The target was a DUF3572 domain-containing protein from Rhizobiaceae.

Target sequence: MKNSNIGANPEETAVSVLAWLANEPDMLGRFLALSGTRPDQLRQSMSDPAFLAGMLDFLMSHEPTLLAFCEATGTAPEDVVSAAHHFTGPTLGSGEY

Starting minibinder sequence: SDDEERVLRILARSSPRIVPLIARLRRDGGGDDAREMVETLTIILEILTEYKLRIERRMRRRQ

Here is the predicted structure of the unmutated complex.
């Protein structure tokens, strides 16, 4: 019913990334170290748009990683990009620090 | 929906593989990094299970 003409659900895309990363422990560890996320923070981090955007950005920053995820899960690369934009929002996407 | 079914398929493939990965890390790992990864993967399993249940509840509400 959805979404061949509209982007995939961004939350479900993010969960798919987490599930895939769990089977890539070296890569998962790198992401969590870069994000400064401790194991006991993971639950609340999954409700934090900045964390989810960072996880998707982690994938997108390494094209071979992104393509491996997409091939393994059947996810379109543009759905990953759309999910990252969804969680980033216009304020973050403006590049302001 | 197609997204819900795809995510359930991803979870069904990924979650059972996490358990033996934890077992391997416990068997082979001895450092702080391995213990932290075991804790991390355990929490991820819990998160994925909760999401699976959420998606399944959502699909049932349409019936």
């Amino acid at each position: 019913m959805k979404n061949s003409n509209i982007g995939a659900n961004p939350e479900e895309t993010a969960v798919s990334v987490l599930a895939w990363l769990a089977n890539e422990p070296d890569m998962l560890g790198r992401f969590l170290a870069l994000s400064g996320t401790r194991p006991d923070q993971l639950r609340q981090s999954m409700s934090d748009p900045a964390f989810l955007a960072g996880m998707l950005d982690f994938l997108m920053s390494h094209e071979p990683t992104l393509l491996a995820f997409c091939e393994a899960t059947g996810t379109a690369p543009e759905d990953v990009v759309s999910a990252a934009h969804h969680f980033t929002g216009p304020t973050l996407g403006s590049g302001e620090y | 929906s197609d997204d819900e079914e795809r995510v359930l398929r991803i979870l069904a493939r990924s979650s059972p593989r996490i358990v033996p990965l934890i077992a391997r890390l416990r068997r082979d790992g001895g450092g702080d990094d391995a213990r932290e990864m075991v804790e991390t993967l355990t929490i991820i399993l819990e998160i994925l299970t909760e999401y699976k249940l959420r998606i399944e509840r959502r699909m049932r509400r349409r019936q």

All structures and effects on binding described here were computational predictions, and none was measured.

## Mutant 1: D3N+L21W

D3N+L21W seemed, in the prediction, to hurt binding relative to the starting design, which remained the current lead. In the binder's first helix, Asn3 kept the contact Asp3 had made with target Ala8 and added a hydrogen bond to the backbone of target Gly7. Leu21 had rested on target Pro25, and the larger Trp21 also covered target Ala22 and Asn23. However, binder Met37 lost Pro25. The indole may have crowded its neighbor, but neither mutation could be blamed individually.

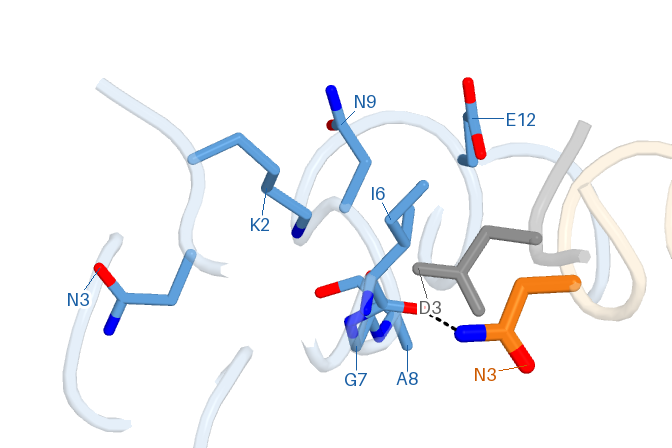
D3N, with the old side chain in gray, the new one in orange and target residues, including Gly7 and Ala8, in blue. These views use one predicted model apiece and draw its polar contacts as dashes; some don't hold up in repeat predictions, and the text doesn't count them.

## Mutant 2: E36P

The E36P mutant's predicted affinity was lower than that of the current lead. Glu36, in the binder's second helix, had packed against target Pro39, which Pro36 only grazed. Proline has little reach and no backbone NH for helical hydrogen bonding, and either property could have contributed.

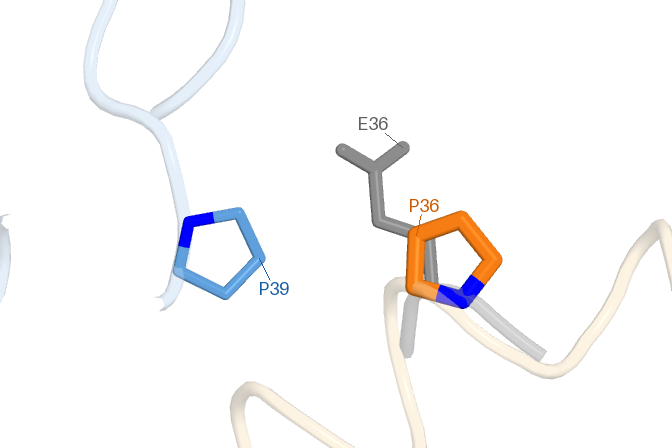
E36P beside target Pro39.

## Mutant 3: E36W+R58Y

The expected effect of E36W+R58Y on affinity was detrimental. Binder Trp36 kept target Pro39 and extended to target Gly29 and Leu32. Farther along the second helix, Tyr58 found no stable partner, whereas Arg58 had formed a salt bridge with target Glu12. Binder Arg6 also lost its hydrogen bond to target Thr75. The polar losses may have outweighed the extra packing, although the two mutations were not separated.

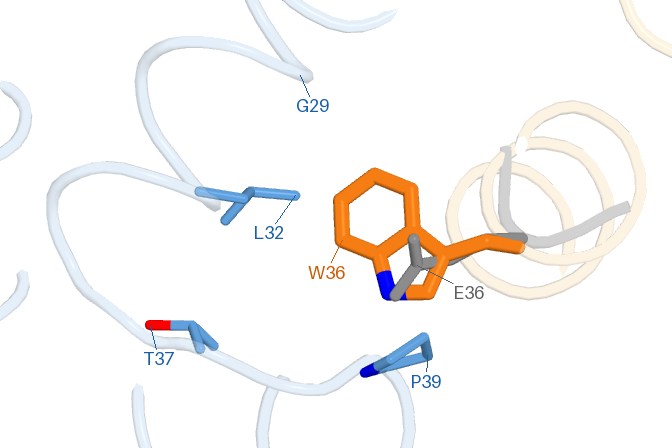
E36W with target Gly29, Leu32 and Pro39.

## Mutant 4: I47Y+Y51M

Predicted affinity after I47Y+Y51M stood about level with that of the current lead, and the pair was not kept. In the second helix, Ile47 had contacted target Leu42, Arg43 and Met46, while Tyr47 kept Met46 and turned to target Val15 and Leu18. Binder Met51 held Val15 but gave up the packing and hydrogen bond that Tyr51 had made with target Glu11. The salt bridges from binder Glu50 to target Arg43 and binder Arg54 to Glu11 also disappeared. New hydrophobic packing perhaps offset these losses.

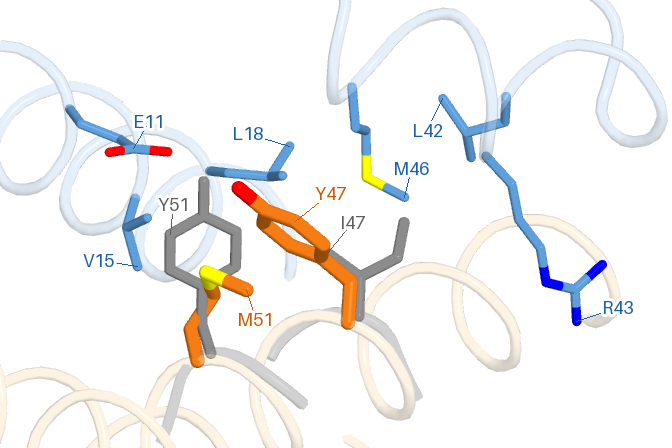
I47Y+Y51M among target Glu11, Val15, Leu18, Leu42, Arg43 and Met46.

## Mutant 5: E36D

E36D seemed not to matter for predicted binding and was not carried forward. Binder Asp36 retained the charge of Glu36 and, though shorter, still packed against target Pro39. Elsewhere, binder Ile47 lost target Leu42 and Met46, and binder Tyr51 lost its hydrogen bond to target Glu11 while gaining contact with Glu12, with little net effect. Position 36 apparently did not need glutamate's full length.

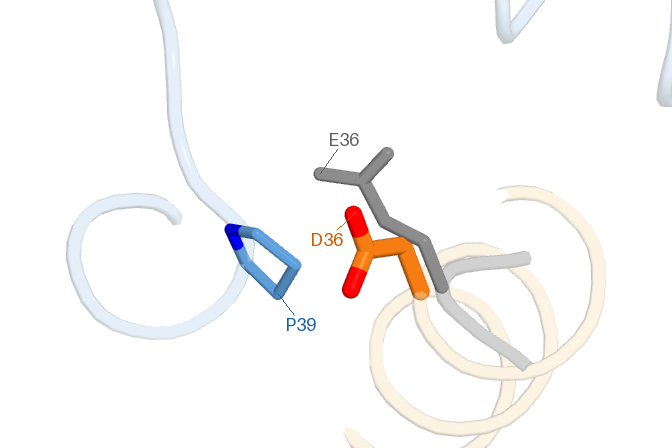
E36D next to target Pro39.

## Mutant 6: L21D

Compared with the current lead, the L21D mutant had a lower computed affinity. Binder Leu21 had lain against the ring of target Pro25, but Asp21 made no lasting contact with the target. A short, charged side chain is a poor partner for a nonpolar ring, which probably explained the decline.

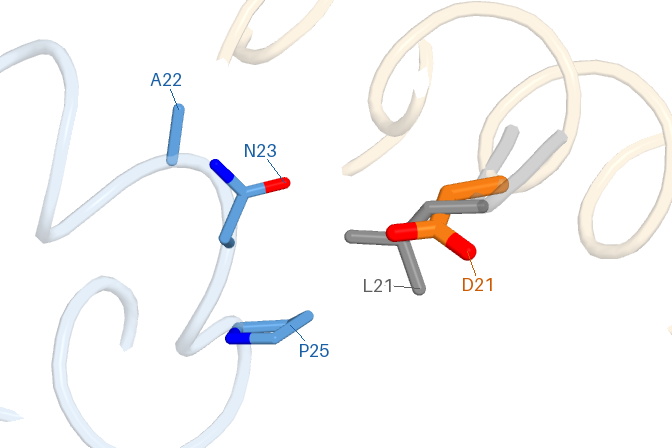
L21D near target Ala22, Asn23 and Pro25.

## Mutant 7: S14G

The effect of S14G on affinity was predicted to be unfavorable. Ser14, in the binder's first helix, had packed on target Ala19 and used its backbone to hydrogen-bond with target Asn23. Gly14 preserved that bond but had no side chain to offer Ala19. The missing contact, perhaps together with glycine's tendency to loosen a helix, was the likely cost.

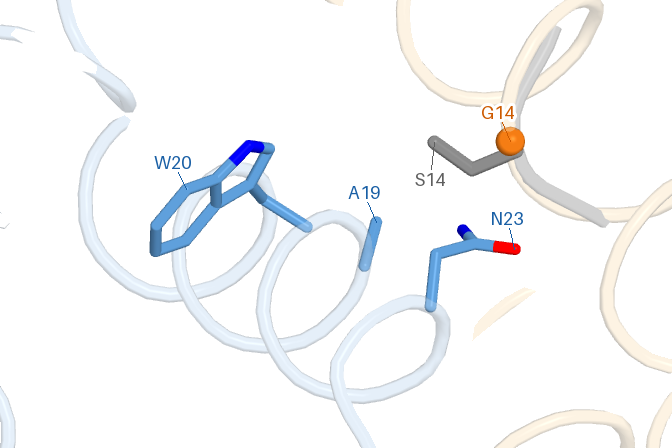
S14G with target Ala19, Trp20 and Asn23.

## Mutant 8: L21I

After L21I, modelled affinity stood above that of the current lead. Binder Ile21 kept the contact Leu21 had made with target Pro25 and also packed against target Asn23. Isoleucine matches leucine in size and hydrophobicity but branches closer to the backbone, a shape that may have fitted this surface better. The mutant became the current lead.

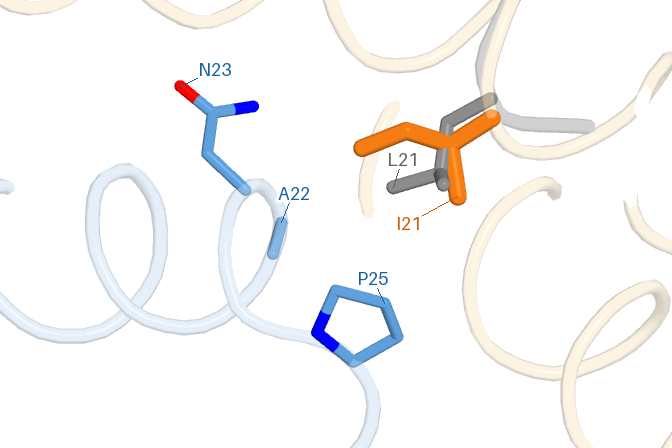
L21I against target Ala22, Asn23 and Pro25.

## Mutant 9: I21L+E50K

I21L+E50K appeared to make little difference to predicted binding, so the current lead kept Ile21 and Glu50. The restored binder Leu21 touched target Asn23 but not Pro25. In the second helix, Lys50 lost the salt bridge Glu50 had made with target Arg43 and found no replacement, although binder Ile43 and Glu46 gained packing on that arginine. The contacts did not readily explain why reversing L21I and a charge cost so little. The result suggested that the Glu50 salt bridge was dispensable.

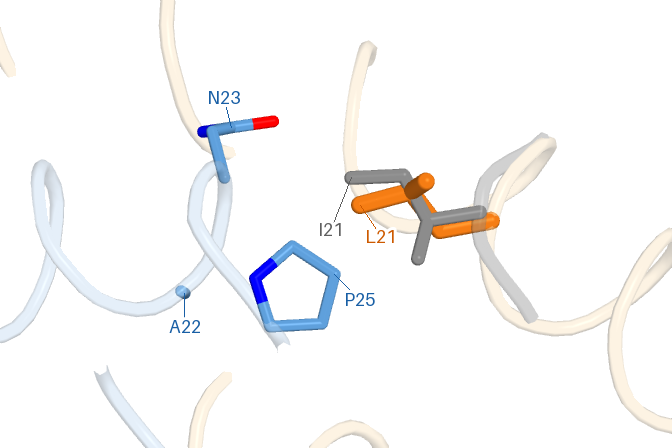
I21L beside target Ala22, Asn23 and Pro25.

## Mutant 10: S14A+I55L

The S14A+I55L mutant's expected affinity was higher than that of the current lead. Binder Ala14 kept the packing on target Ala19 and the backbone hydrogen bond to target Asn23, giving up the additional bond that Ser14 had made to Asn23 in the current lead. In the second helix, Leu55 only brushed target Glu12, on which Ile55 had packed. Binder Tyr51 gained contact with Glu12 and lost its hydrogen bond to target Glu11.

These contacts offered no obvious reason for the gain. Alanine and leucine both favor helices more than the residues they replaced, so a steadier binder was one possibility, but neither mutation was tested alone. Both joined L21I in the current lead.

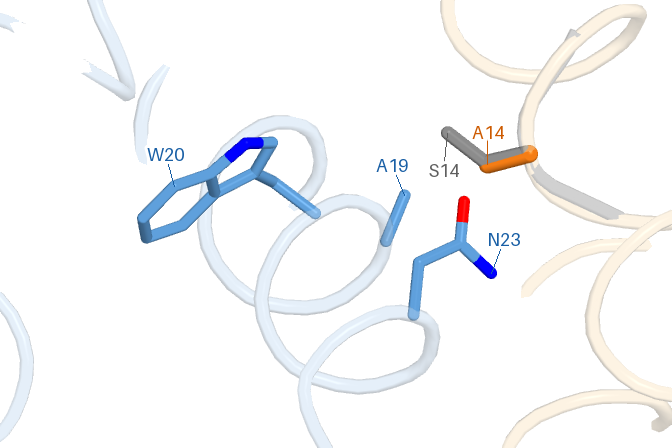
S14A facing target Ala19, Trp20 and Asn23.

## Mutant 11: I21Y+L41R

The computed effect of I21Y+L41R on affinity was strongly detrimental. Binder Tyr21 kept target Pro25 but lost Asn23. Leu41, in the second helix, had packed on target Ala22, whereas Arg41 lay against target Leu28, bringing a charge into a nonpolar patch. Binder Met37 also lost Pro25, as it had in the mutant carrying Trp21. The cost of burying a charge, crowding by the ring, or both could have caused the large drop.

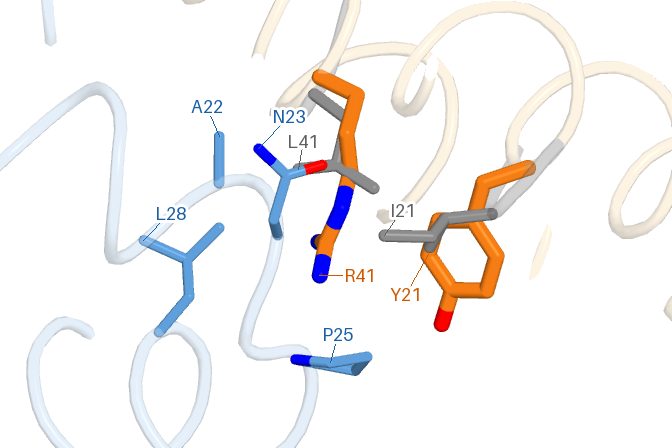
I21Y+L41R with target Ala22, Asn23, Pro25 and Leu28.

## Mutant 12: R6V

Predicted affinity after R6V fell below that of the current lead. From the binder's first helix, Arg6 had reached a target loop, packing on Gly74 and hydrogen-bonding to Thr75. Val6 lost both and touched target Ile6 instead. Valine is short and cannot donate a side-chain hydrogen bond, and its new contact was apparently a poor substitute.

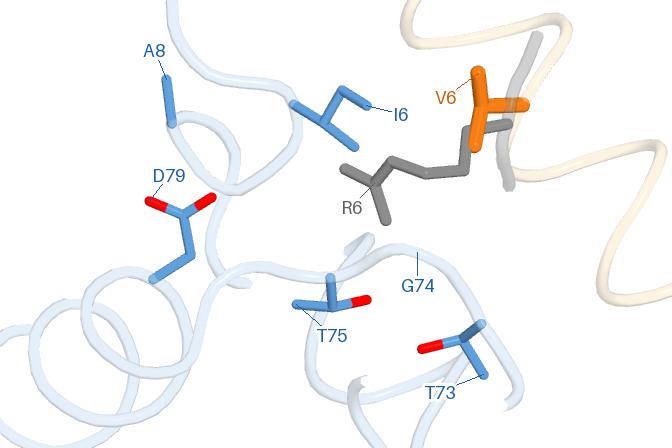
R6V with target Ile6, Gly74 and Thr75.

## Mutant 13: L48E

L48E seemed to hurt predicted binding severely. Leu48, in the binder's second helix, had packed on target Ala19, which Glu48 scarcely reached. Binder Arg6 also lost its hold on target Gly74 and Thr75. A carboxylate near target Val15, Leu18 and Ala19 would shed water without gaining a charged partner, and the distant losses hinted that the binder had shifted as a result.

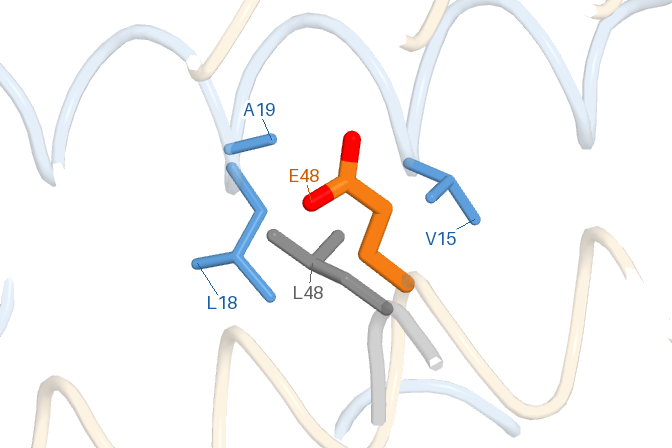
L48E near target Val15, Leu18 and Ala19.

## Mutant 14: R6F

The R6F mutant's modelled affinity was lower than that of the current lead. Binder Phe6 preserved the packing on target Gly74 but could not reproduce the hydrogen bond from Arg6 to target Thr75. Valine and phenylalanine had both lost that bond, suggesting that this position needed polar reach as well as bulk.

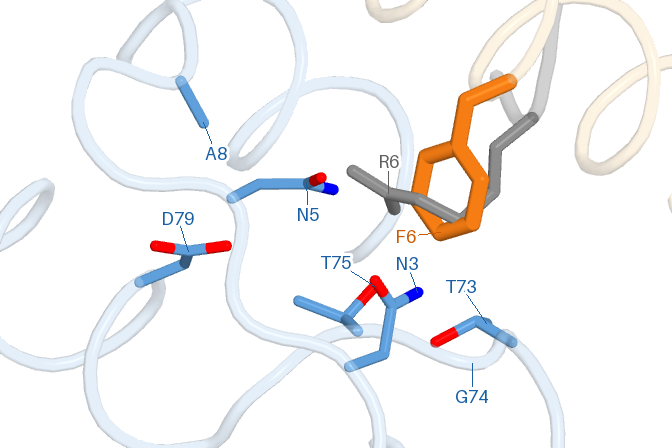
R6F beside target Thr73, Gly74 and Thr75.

## Mutant 15: D3F

For D3F, the expected effect on affinity was negative. In the current lead, binder Asp3 made only glancing contact with target Ala8 and Glu12, while Phe3 packed against target Gly7, Asn9 and Glu12. The added contact did not explain the decline. Possibly the ring was ill suited to these polar surroundings, or the first helix missed an aspartate that stabilized its N-terminal end.

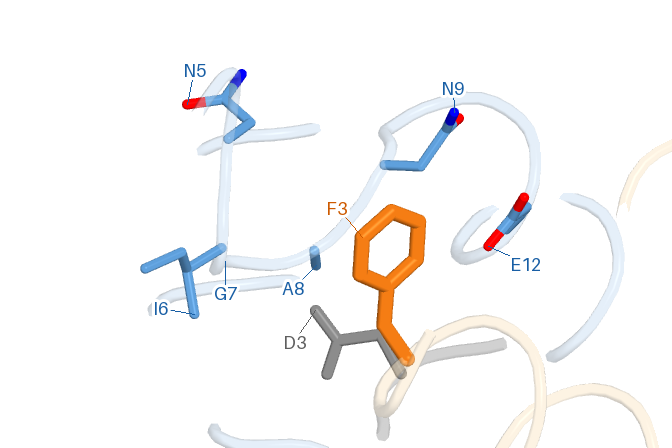
D3F with target Gly7, Ala8, Asn9 and Glu12.

## Mutant 16: L48Y+E50Y

Computed affinity after L48Y+E50Y stood far below that of the current lead. Binder Tyr48 still packed on target Ala19 and added a hydrogen bond to its backbone, while Tyr50 lost the salt bridge to target Arg43 and had no steady partner. In the first helix, Arg6 lost target Gly74 and Ala14 lost its backbone bond to target Asn23. Mutants 4 and 9 had tolerated losing the Glu50 salt bridge, so an oversized Tyr48 was the likelier cause, though this pair could not establish it.

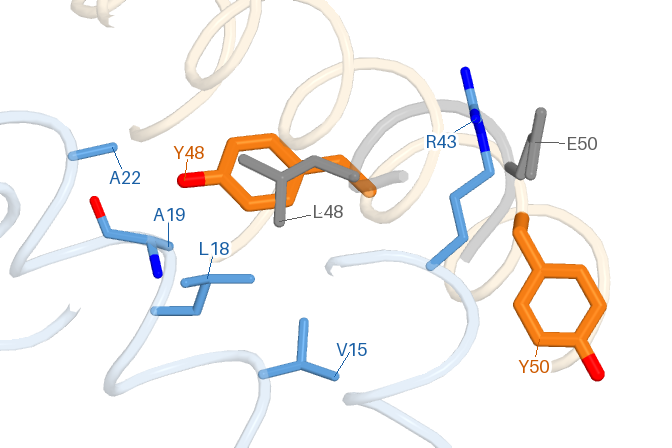
L48Y+E50Y with target Val15, Leu18, Ala19, Ala22 and Arg43.

## Mutant 17: L48M

L48M appeared to weaken predicted binding. Binder Met48 packed on target Ala19 as Leu48 had, and binder Ile47 gained target Leu18, so the contacts showed no clear defect. Methionine's flexible, unbranched chain may have filled the site less snugly. The penalty was smaller than with glutamate, consistent with a site that preferred a nonpolar residue of leucine's size and shape.

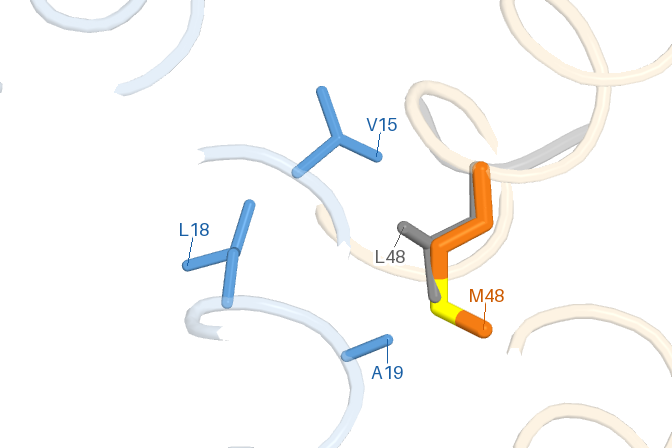
L48M against target Val15, Leu18 and Ala19.

## The resulting design

The best design overall was mutant 10, which carried S14A+L21I+I55L. It had a confidently modelled interface and was predicted to bind better than the starting design.

Final sequence: SDDEERVLRILARASPRIVPIIARLRRDGGGDDAREMVETLTIILEILTEYKLRLERRMRRRQ

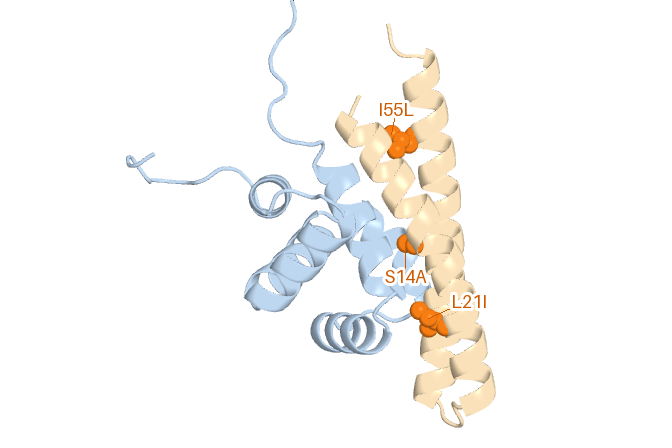
The whole final complex, with the target in pale blue, the binder in pale orange and the side chains that differ from the start as orange spheres.

## What the target wanted from a binder

The predictions favored a closely fitted nonpolar center. At target Ala19, they preferred leucine at binder position 48 and a small side chain at position 14, where alanine was retained and glycine fared worse than serine. Against target Asn23 and Pro25, they favored isoleucine at position 21, although leucine was tolerated alongside E50K. Binder Ile18, Leu41, Ile43, Ile44 and Ile47 completed the packing over target Leu18, Ala22, Leu28 and Leu42, but none was mutated alone.

Around that center, the predictions favored Arg6 for its reach to target Thr75, aspartate over phenylalanine at binder position 3, and either acidic residue at position 36 beside target Pro39. The salt bridges from binder Glu46 to target Arg43 and binder Arg58 to target Glu12 were retained, though never tested in isolation. Binder positions 47, 50 and 51 tolerated some paired changes.

The predictions argued against acidic residues at binder positions 21 and 48, proline at 36 and nonpolar replacements for Arg6. Mutants with arginine at 41 or aromatic rings at 21 or 48 also fared poorly, always with a second mutation present. Larger side chains often touched more of the target without improving predicted binding, so fit and chemistry were better guides than added contact.